The surface this binder covers on its target, a yippee-like protein, has two parts. Loops supply a pair of hydrophobic side chains alongside polar ones, including a histidine and two arginines. A helical stretch adds a phenylalanine and a tyrosine among polar and charged neighbours.

The target sequence is: MGKQYRVYLAGESVFVCRQCGNHLAVGESVISKQFHGQHGRALLVDHAVNVYCGKADEREMRTGKHTVRDVSCKVCHTVLGWKYDLAYEFEQKYKENKYILEREMITERPEGRRDAKPRIEEVAMLSRRSPA

We start from a 70-residue minibinder with three helices: DNYSIMELEDKSMDLAVFLKLNGVKGGKRLFNIVDYIIENRSKDKKKYRRKLKKQLKILMKVFLKVKKAQ

Co-folded model of the target and the binder:
């Protein structure tokens, strides 16, 4: 396909994958820390980086019917939560195109400050696939 | 009706986020109140439940005005 890119975030707080440390979201993208996921508290975030989505799946959730996709870490492939594609209830539509990140699957970096500003790195993949 | 604490948290936060993100007057303030209550939830289950129910009533009243105006 194309080159692999890995985003490194910067800011007062950065949420990372608990398994591998891959950067996922800045504190400013967090809409609320008080959501519930499958295994406890979850973050609702406006934007996540270094993730990929699975297939769309309709689910009957506590807040109503939604179409969601599992969200996985690009590096370690841990399932981190889900992305809302569609909310059927009017009061839930604000969730569309937003992400749930399970707090159990992520951690907040204290000070969040190894790097002074965000950057993007091209990374080599340990893969059988070669770009043309 | 007879919501669990988790359901009260979910409903309150859902409405609060909806009002904030849609730029409803007072929505940001209501969100900050709900966020504070949940962040600092009382270990007294009855007190905590009462606080969430009170906020849910306020949020629902504002939400219904917004929905009616649509």
């Amino acid at each position: 396909m194309g080159k692999q890119y890995r985003v490194y975030l910067a800011g007062e707080s950065v949420f990372v994958c608990r398994q591998c440390g891959n950067h996922l979201a800045v504190g400013e993208s967090v809409i609320s820390k008080q959501f519930h996921g499958q295994h406890g508290r979850a973050l609702l975030v406006d934007h996540a980086v270094n993730v990929y989505c699975g297939k769309a799946d309709e689910r009957e959730m506590r807040t109503g019917k939604h179409t969601v996709r599992d969200v996985s870490c690009k590096v370690c492939h841990t399932v981190l939560g889900w992305k809302y594609d569609l909310a059927y209830e009017f009061e839930q539509k604000y969730k569309e195109n937003k992400y749930i990140l399970e707090r159990e699957m992520i951690t907040e970096r204290p000070e969040g400050r190894r790097d002074a500003k965000p950057r993007i790195e091209e990374v080599a993949m340990l893969s059988r696939r070669s770009p043309a | 009706d007879n919501y669990s604490i988790m359901e009260l948290e979910d409903k309150s936060m859902d409405l609060a986020v909806f009002l904030k993100l849609n730029g409803v007057k007072g929505g940001k303030r209501l969100f900050n109140i709900v966020d504070y209550i949940i962040e600092n939830r009382s270990k007294d289950k009855k007190k905590y439940r009462r606080k969430l129910k009170k906020q849910l009533k306020i949020l629902m009243k504002v939400f219904l005005k917004v929905k009616k105006a649509q």

Every structure and outcome here reflects a prediction model's picture of the interface, and none was measured in a laboratory.

The binder's first helix makes most of the contacts. Its Met6, Glu9 and Asp10 gather around the target's His36, while its Val17, Phe18 and Leu21 meet the target's Tyr94. The second helix reaches target Gln34, and the third reaches target Phe90. We compare each mutant with the parent, meaning the best design so far.

V17T/R41W is predicted to bind far worse than the parent. Binder Val17 nestles against target Ile31, Phe35 and Tyr94, and the binder's loop residue Arg41 lies near the target's own Arg41. The edits remove that like-charge pairing, yet the mutant cannot be placed reliably. A threonine hydroxyl may be costly in such oily surroundings.

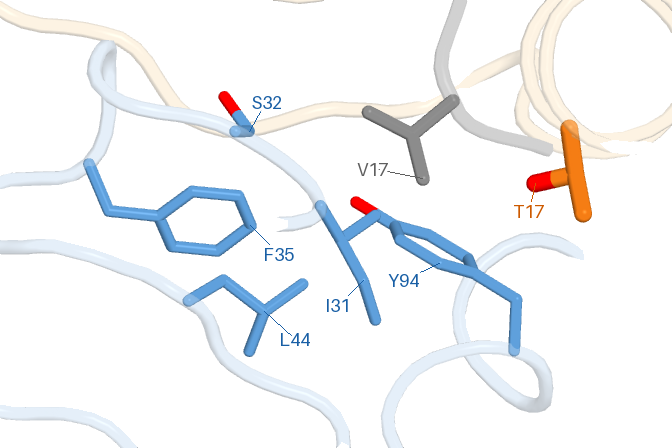
V17T, with the old side chain gray, the new one orange, and target residues including Ile31, Phe35 and Tyr94 blue. Throughout, dashed lines are the polar contacts of just the one model drawn; the text counts only contacts that most of the models share.

M6Y/Q70V scores below the parent. Binder Met6 rests on target His36, and Gln70, at the binder's tip, touches target Phe90. The mutant's position is uncertain, but a rigid ring may fit beside the histidine less easily than flexible methionine.

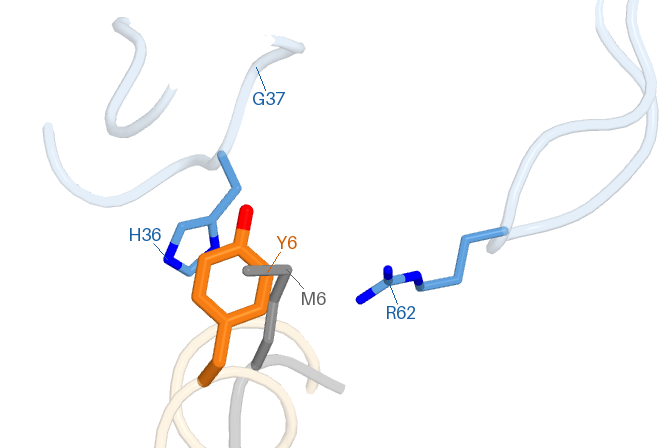
M6Y beside target His36, Gly37 and Arg62.

With E9W/E39L, predicted binding is much weaker. Binder Glu9 hydrogen-bonds to target His36 and forms a salt bridge with target Arg41, while Glu39, on the second helix, hydrogen-bonds to target Gln34. No dependable pose emerges, plausibly because hydrophobic side chains cannot replace those carboxylates.

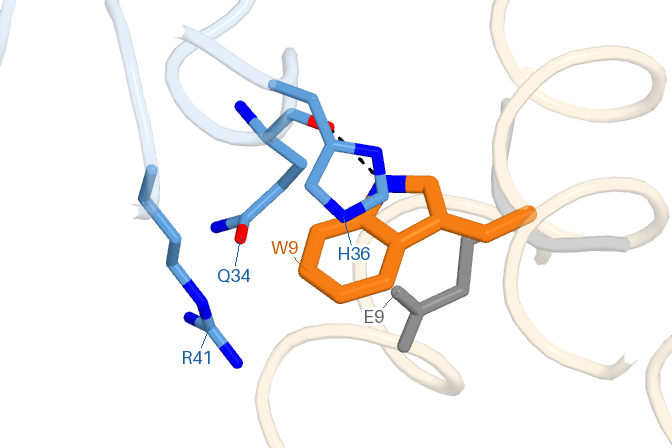
E9W near target Gln34, His36 and Arg41.

E9L/L21H falls far below the parent. The binder again loses the charge of Glu9, and its Leu21, which lies against target Ile31 and Tyr94, becomes more polar. Either change could explain why the model finds no clear arrangement.

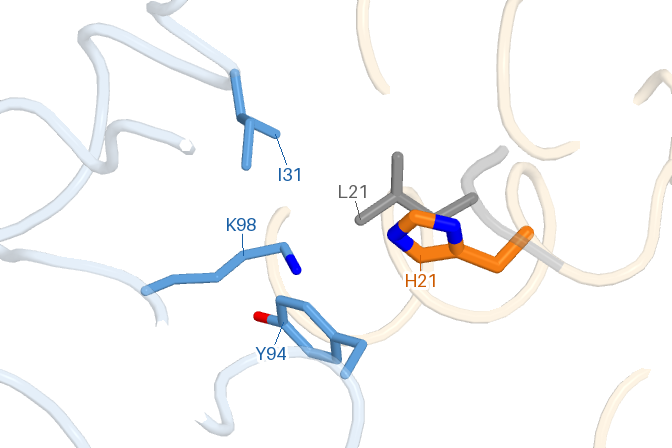
L21H, overlaid on the parent's pose, with target Ile31, Tyr94 and Lys98.

M13A/K67I scores about level with the parent, which we keep. On the first helix, alanine retains methionine's contacts with target Gln34 and Phe35 but loses Ser32. On the third, isoleucine gives up lysine's contact with target Phe90. Binder Asp35 gains a hydrogen bond to target Gln34, while binder Leu21 and Gln70 let go of target Ile31 and Phe90, respectively. Neither original side chain appears essential.

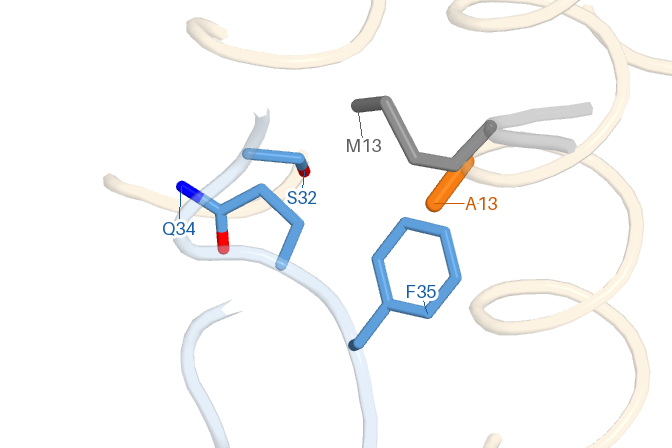
M13A against target Ser32, Gln34 and Phe35.

L21R/D35L is predicted to bind far more weakly. Binder Asp35, on the second helix, only grazes target Gln34 in this parent, so the likelier culprit is the charge placed where binder Leu21 met target Ile31 and Tyr94. Without a trustworthy pose, that remains an inference.

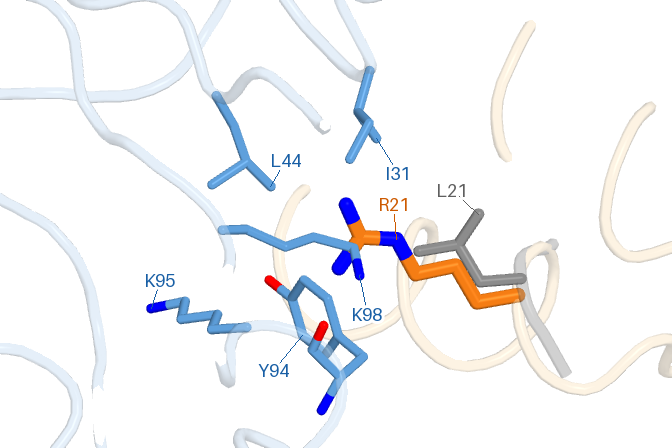
L21R, overlaid on the parent's pose, near target Ile31, Tyr94, Lys95 and Lys98.

F18W/L64N scores far above the parent and takes its place. Binder Trp18 touches target Phe90, Glu91 and Tyr94, just as phenylalanine did, and its broader ring may cover them more fully. Position 64, on the third helix, has no steady target contact before or after, though it could influence how the helices settle, so we cannot divide the credit. Elsewhere, binder Phe31 now meets target Ser32, binder Asp35 hydrogen-bonds to target Gln34, and binder Gln70 leaves target Phe90.

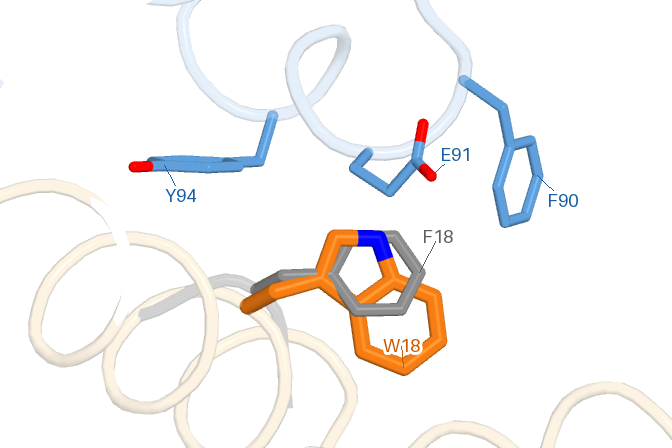
F18W with target Phe90, Glu91 and Tyr94.

D14I/N22Y is predicted to bind much more tightly, and both edits are carried forward. On the first helix, Asp14 made hydrogen bonds to target Gln92 and Tyr94 and a salt bridge with target Lys95. Isoleucine instead presses against target Thr63, Glu91 and Gln92, with a backbone hydrogen bond to Tyr94. Polar residues have carbon surfaces too, and covering them may pay better than stripping water from an aspartate. Binder Asp10, Leu15 and Lys67 also gain contacts with target Thr63, Glu91 and Phe90, respectively. Binder position 22 makes no lasting contact in either form, but may help indirectly.

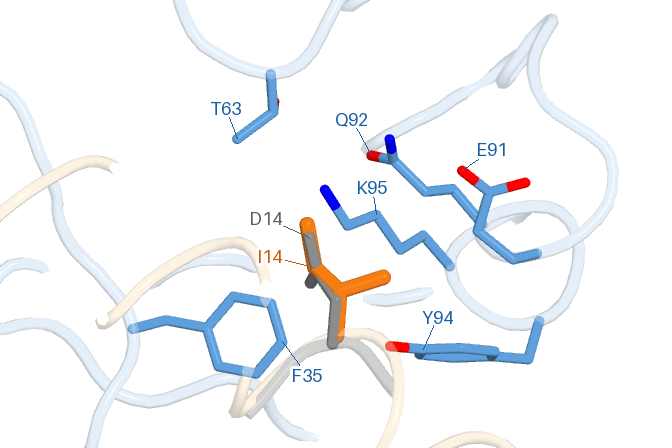
D14I among target Thr63, Glu91, Gln92, Tyr94 and Lys95.

D10Q/V17M scores far below this new parent. Binder Asp10 hydrogen-bonds to target His36, pairs with the charge of Arg62 and touches Thr63. Glutamine cannot form that salt bridge, and methionine may be too long for the space binder Val17 fills. The model gives no convincing placement.

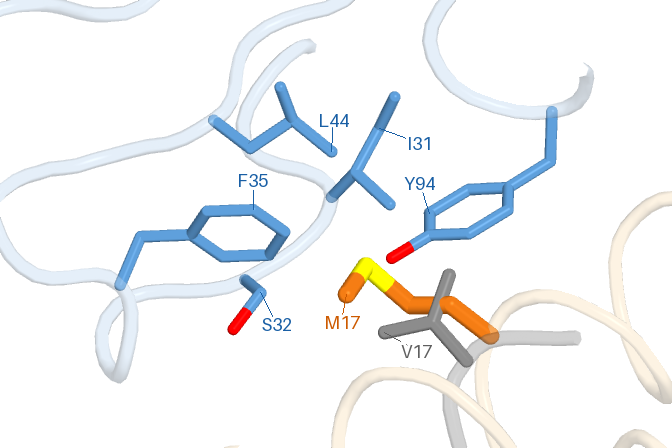
V17M facing target Ile31, Phe35 and Tyr94.

For V17I/D35T, the prediction is far worse binding. Isoleucine adds just one carbon beside target Ile31, Phe35 and Tyr94, while threonine replaces the binder aspartate bonded to target Gln34. The pose is unresolved, so crowding and a lost hydrogen bond both remain candidates.

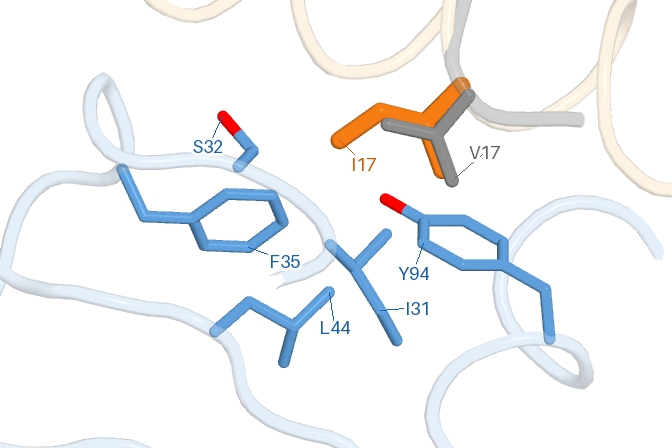
V17I beside target Ile31, Phe35 and Tyr94.

M6Y/W18I is predicted to bind much more weakly. In this parent, binder Met6 lies against both His36 and Arg62 of the target. Binder position 18 loses the flat ring that covered target Phe90, Glu91 and Tyr94, which may help explain why the mutant finds no definite seat.

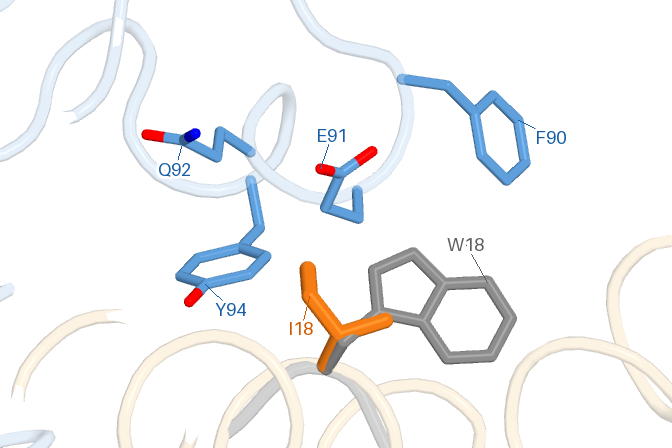
W18I, overlaid on the parent's pose, with target Phe90, Glu91 and Tyr94.

M6T/D10Q lands far below the parent. The shorter binder Thr6 only brushes target His36. Binder Gln10 still touches that histidine but no longer hydrogen-bonds to it, and the salt bridge with target Arg62 becomes a hydrogen bond. Binder Leu21 regains target Ile31, but binder Glu9 loses its packing against target His36, as does binder Ile14 against target Glu91 and Gln92. The loosening seems to spread along the helix.

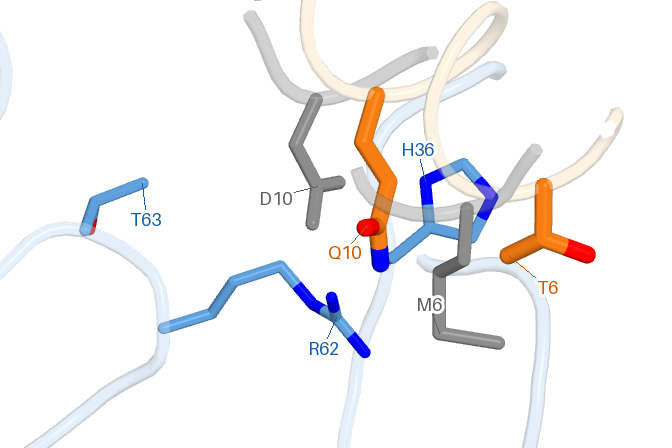
M6T/D10Q near target His36, Arg62 and Thr63.

M6E/E39N is expected to bind far worse. A carboxylate replaces the binder methionine lying on target His36 and Arg62, and asparagine may be too short to keep binder Glu39's hydrogen bond to target Gln34. There is no reliable pose to distinguish these effects.

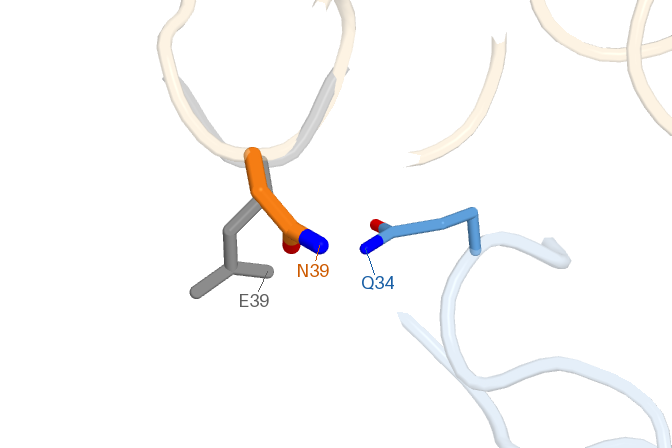
E39N, overlaid on the parent's pose, with target Gln34.

D35H/F63Y scores far below the parent. The binder loses an aspartate bonded to target Gln34, and its third-helix Phe63, which leans on target Phe90 and Glu91, gains a hydroxyl. That group may be awkward to accommodate, but the uncertain placement leaves the cause open.

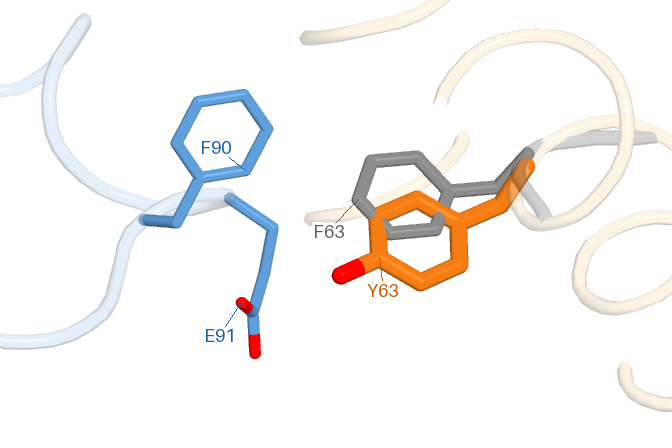
F63Y, overlaid on the parent's pose, with target Phe90 and Glu91.

With D10H/I38Q, modelled binding is much weaker. The binder gives up the negative charge facing target Arg62, and its second-helix Ile38, which rests against target Gln34, turns polar. Either loss could leave the complex as ill-defined as it is.

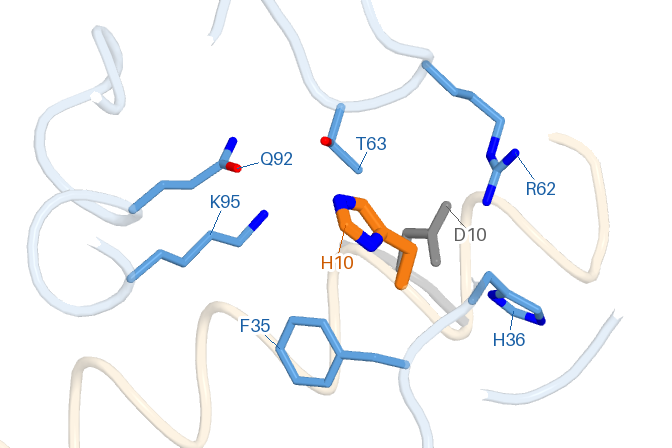
D10H among target His36, Arg62 and Thr63.

M6E/D10Y is predicted to bind far worse. Binder Glu6 takes over the salt bridge with target Arg62, and binder Tyr10 lies across target His36, Arg62 and Thr63. Other contacts appear, including a salt bridge from binder Lys67 to target Glu91. However, binder positions 9 and 10 both lose their hydrogen bonds to target His36, and binder Met13 leaves target Ser32. New charge pairs apparently cannot make up for the original arrangement around the histidine.

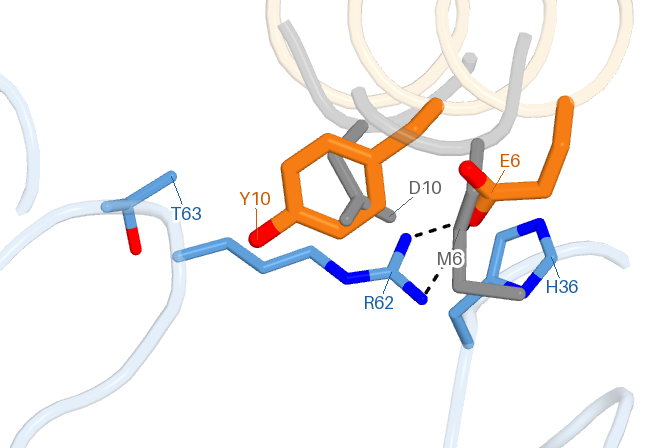
M6E/D10Y beside target His36, Arg62 and Thr63.

M6D/V17L comes in far below the parent. Aspartate offers little of methionine's nonpolar surface to target His36 and Arg62, and leucine is larger than valine and branches differently, so it may crowd target Ile31, Phe35 and Tyr94. The model settles on no firm pose.

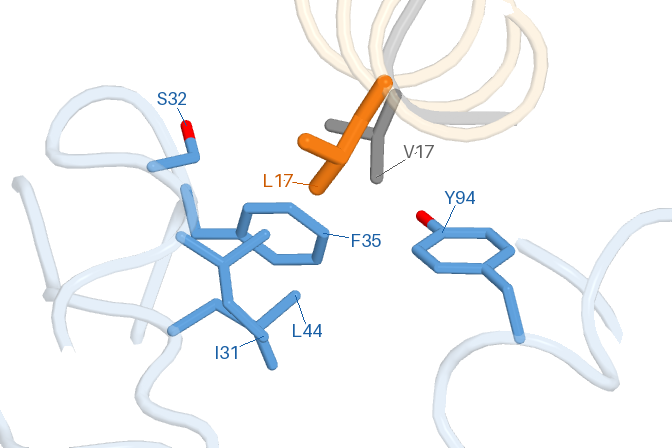
V17L facing target Ile31, Phe35 and Tyr94.

The best design overall therefore carries D14I/F18W/N22Y/L64N. It is predicted to bind far better than the starting design, with a confidently modelled interface.

Its sequence is: DNYSIMELEDKSMILAVWLKLYGVKGGKRLFNIVDYIIENRSKDKKKYRRKLKKQLKILMKVFNKVKKAQ

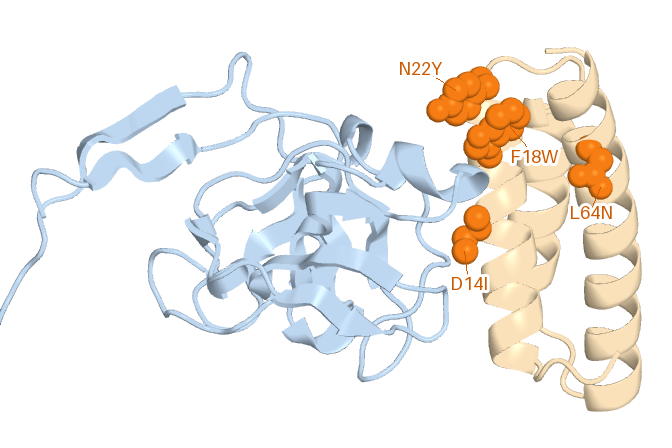
The final complex, with the target pale blue, the binder pale orange, and side chains that differ from the start as orange spheres.

So what does this target want? The predictions favor a first helix with a hydrophobic face: Ile14 against target Thr63, Glu91 and Gln92, a compact Val17 against target Ile31 and Phe35, a broad Trp18 over target Phe90 and Tyr94, and Leu21 beside that tyrosine. Ile14 and Trp18 arrived with Tyr22 and Asn64, respectively, so their separate contributions are unknown. Earlier on that helix, the predictions favor flexible Met6 and acidic Glu9 and Asp10, serving target His36, Arg41 and Arg62. In support, binder Asp35, Ile38 and Glu39 surround target Gln34, and binder Phe63 meets target Phe90.

The warnings all come from paired edits, but the predictions argue against removing the acids at binder positions 9 and 10, replacing Met6, enlarging Val17, making positions 17 or 21 polar, and giving up the aromatic ring at position 18.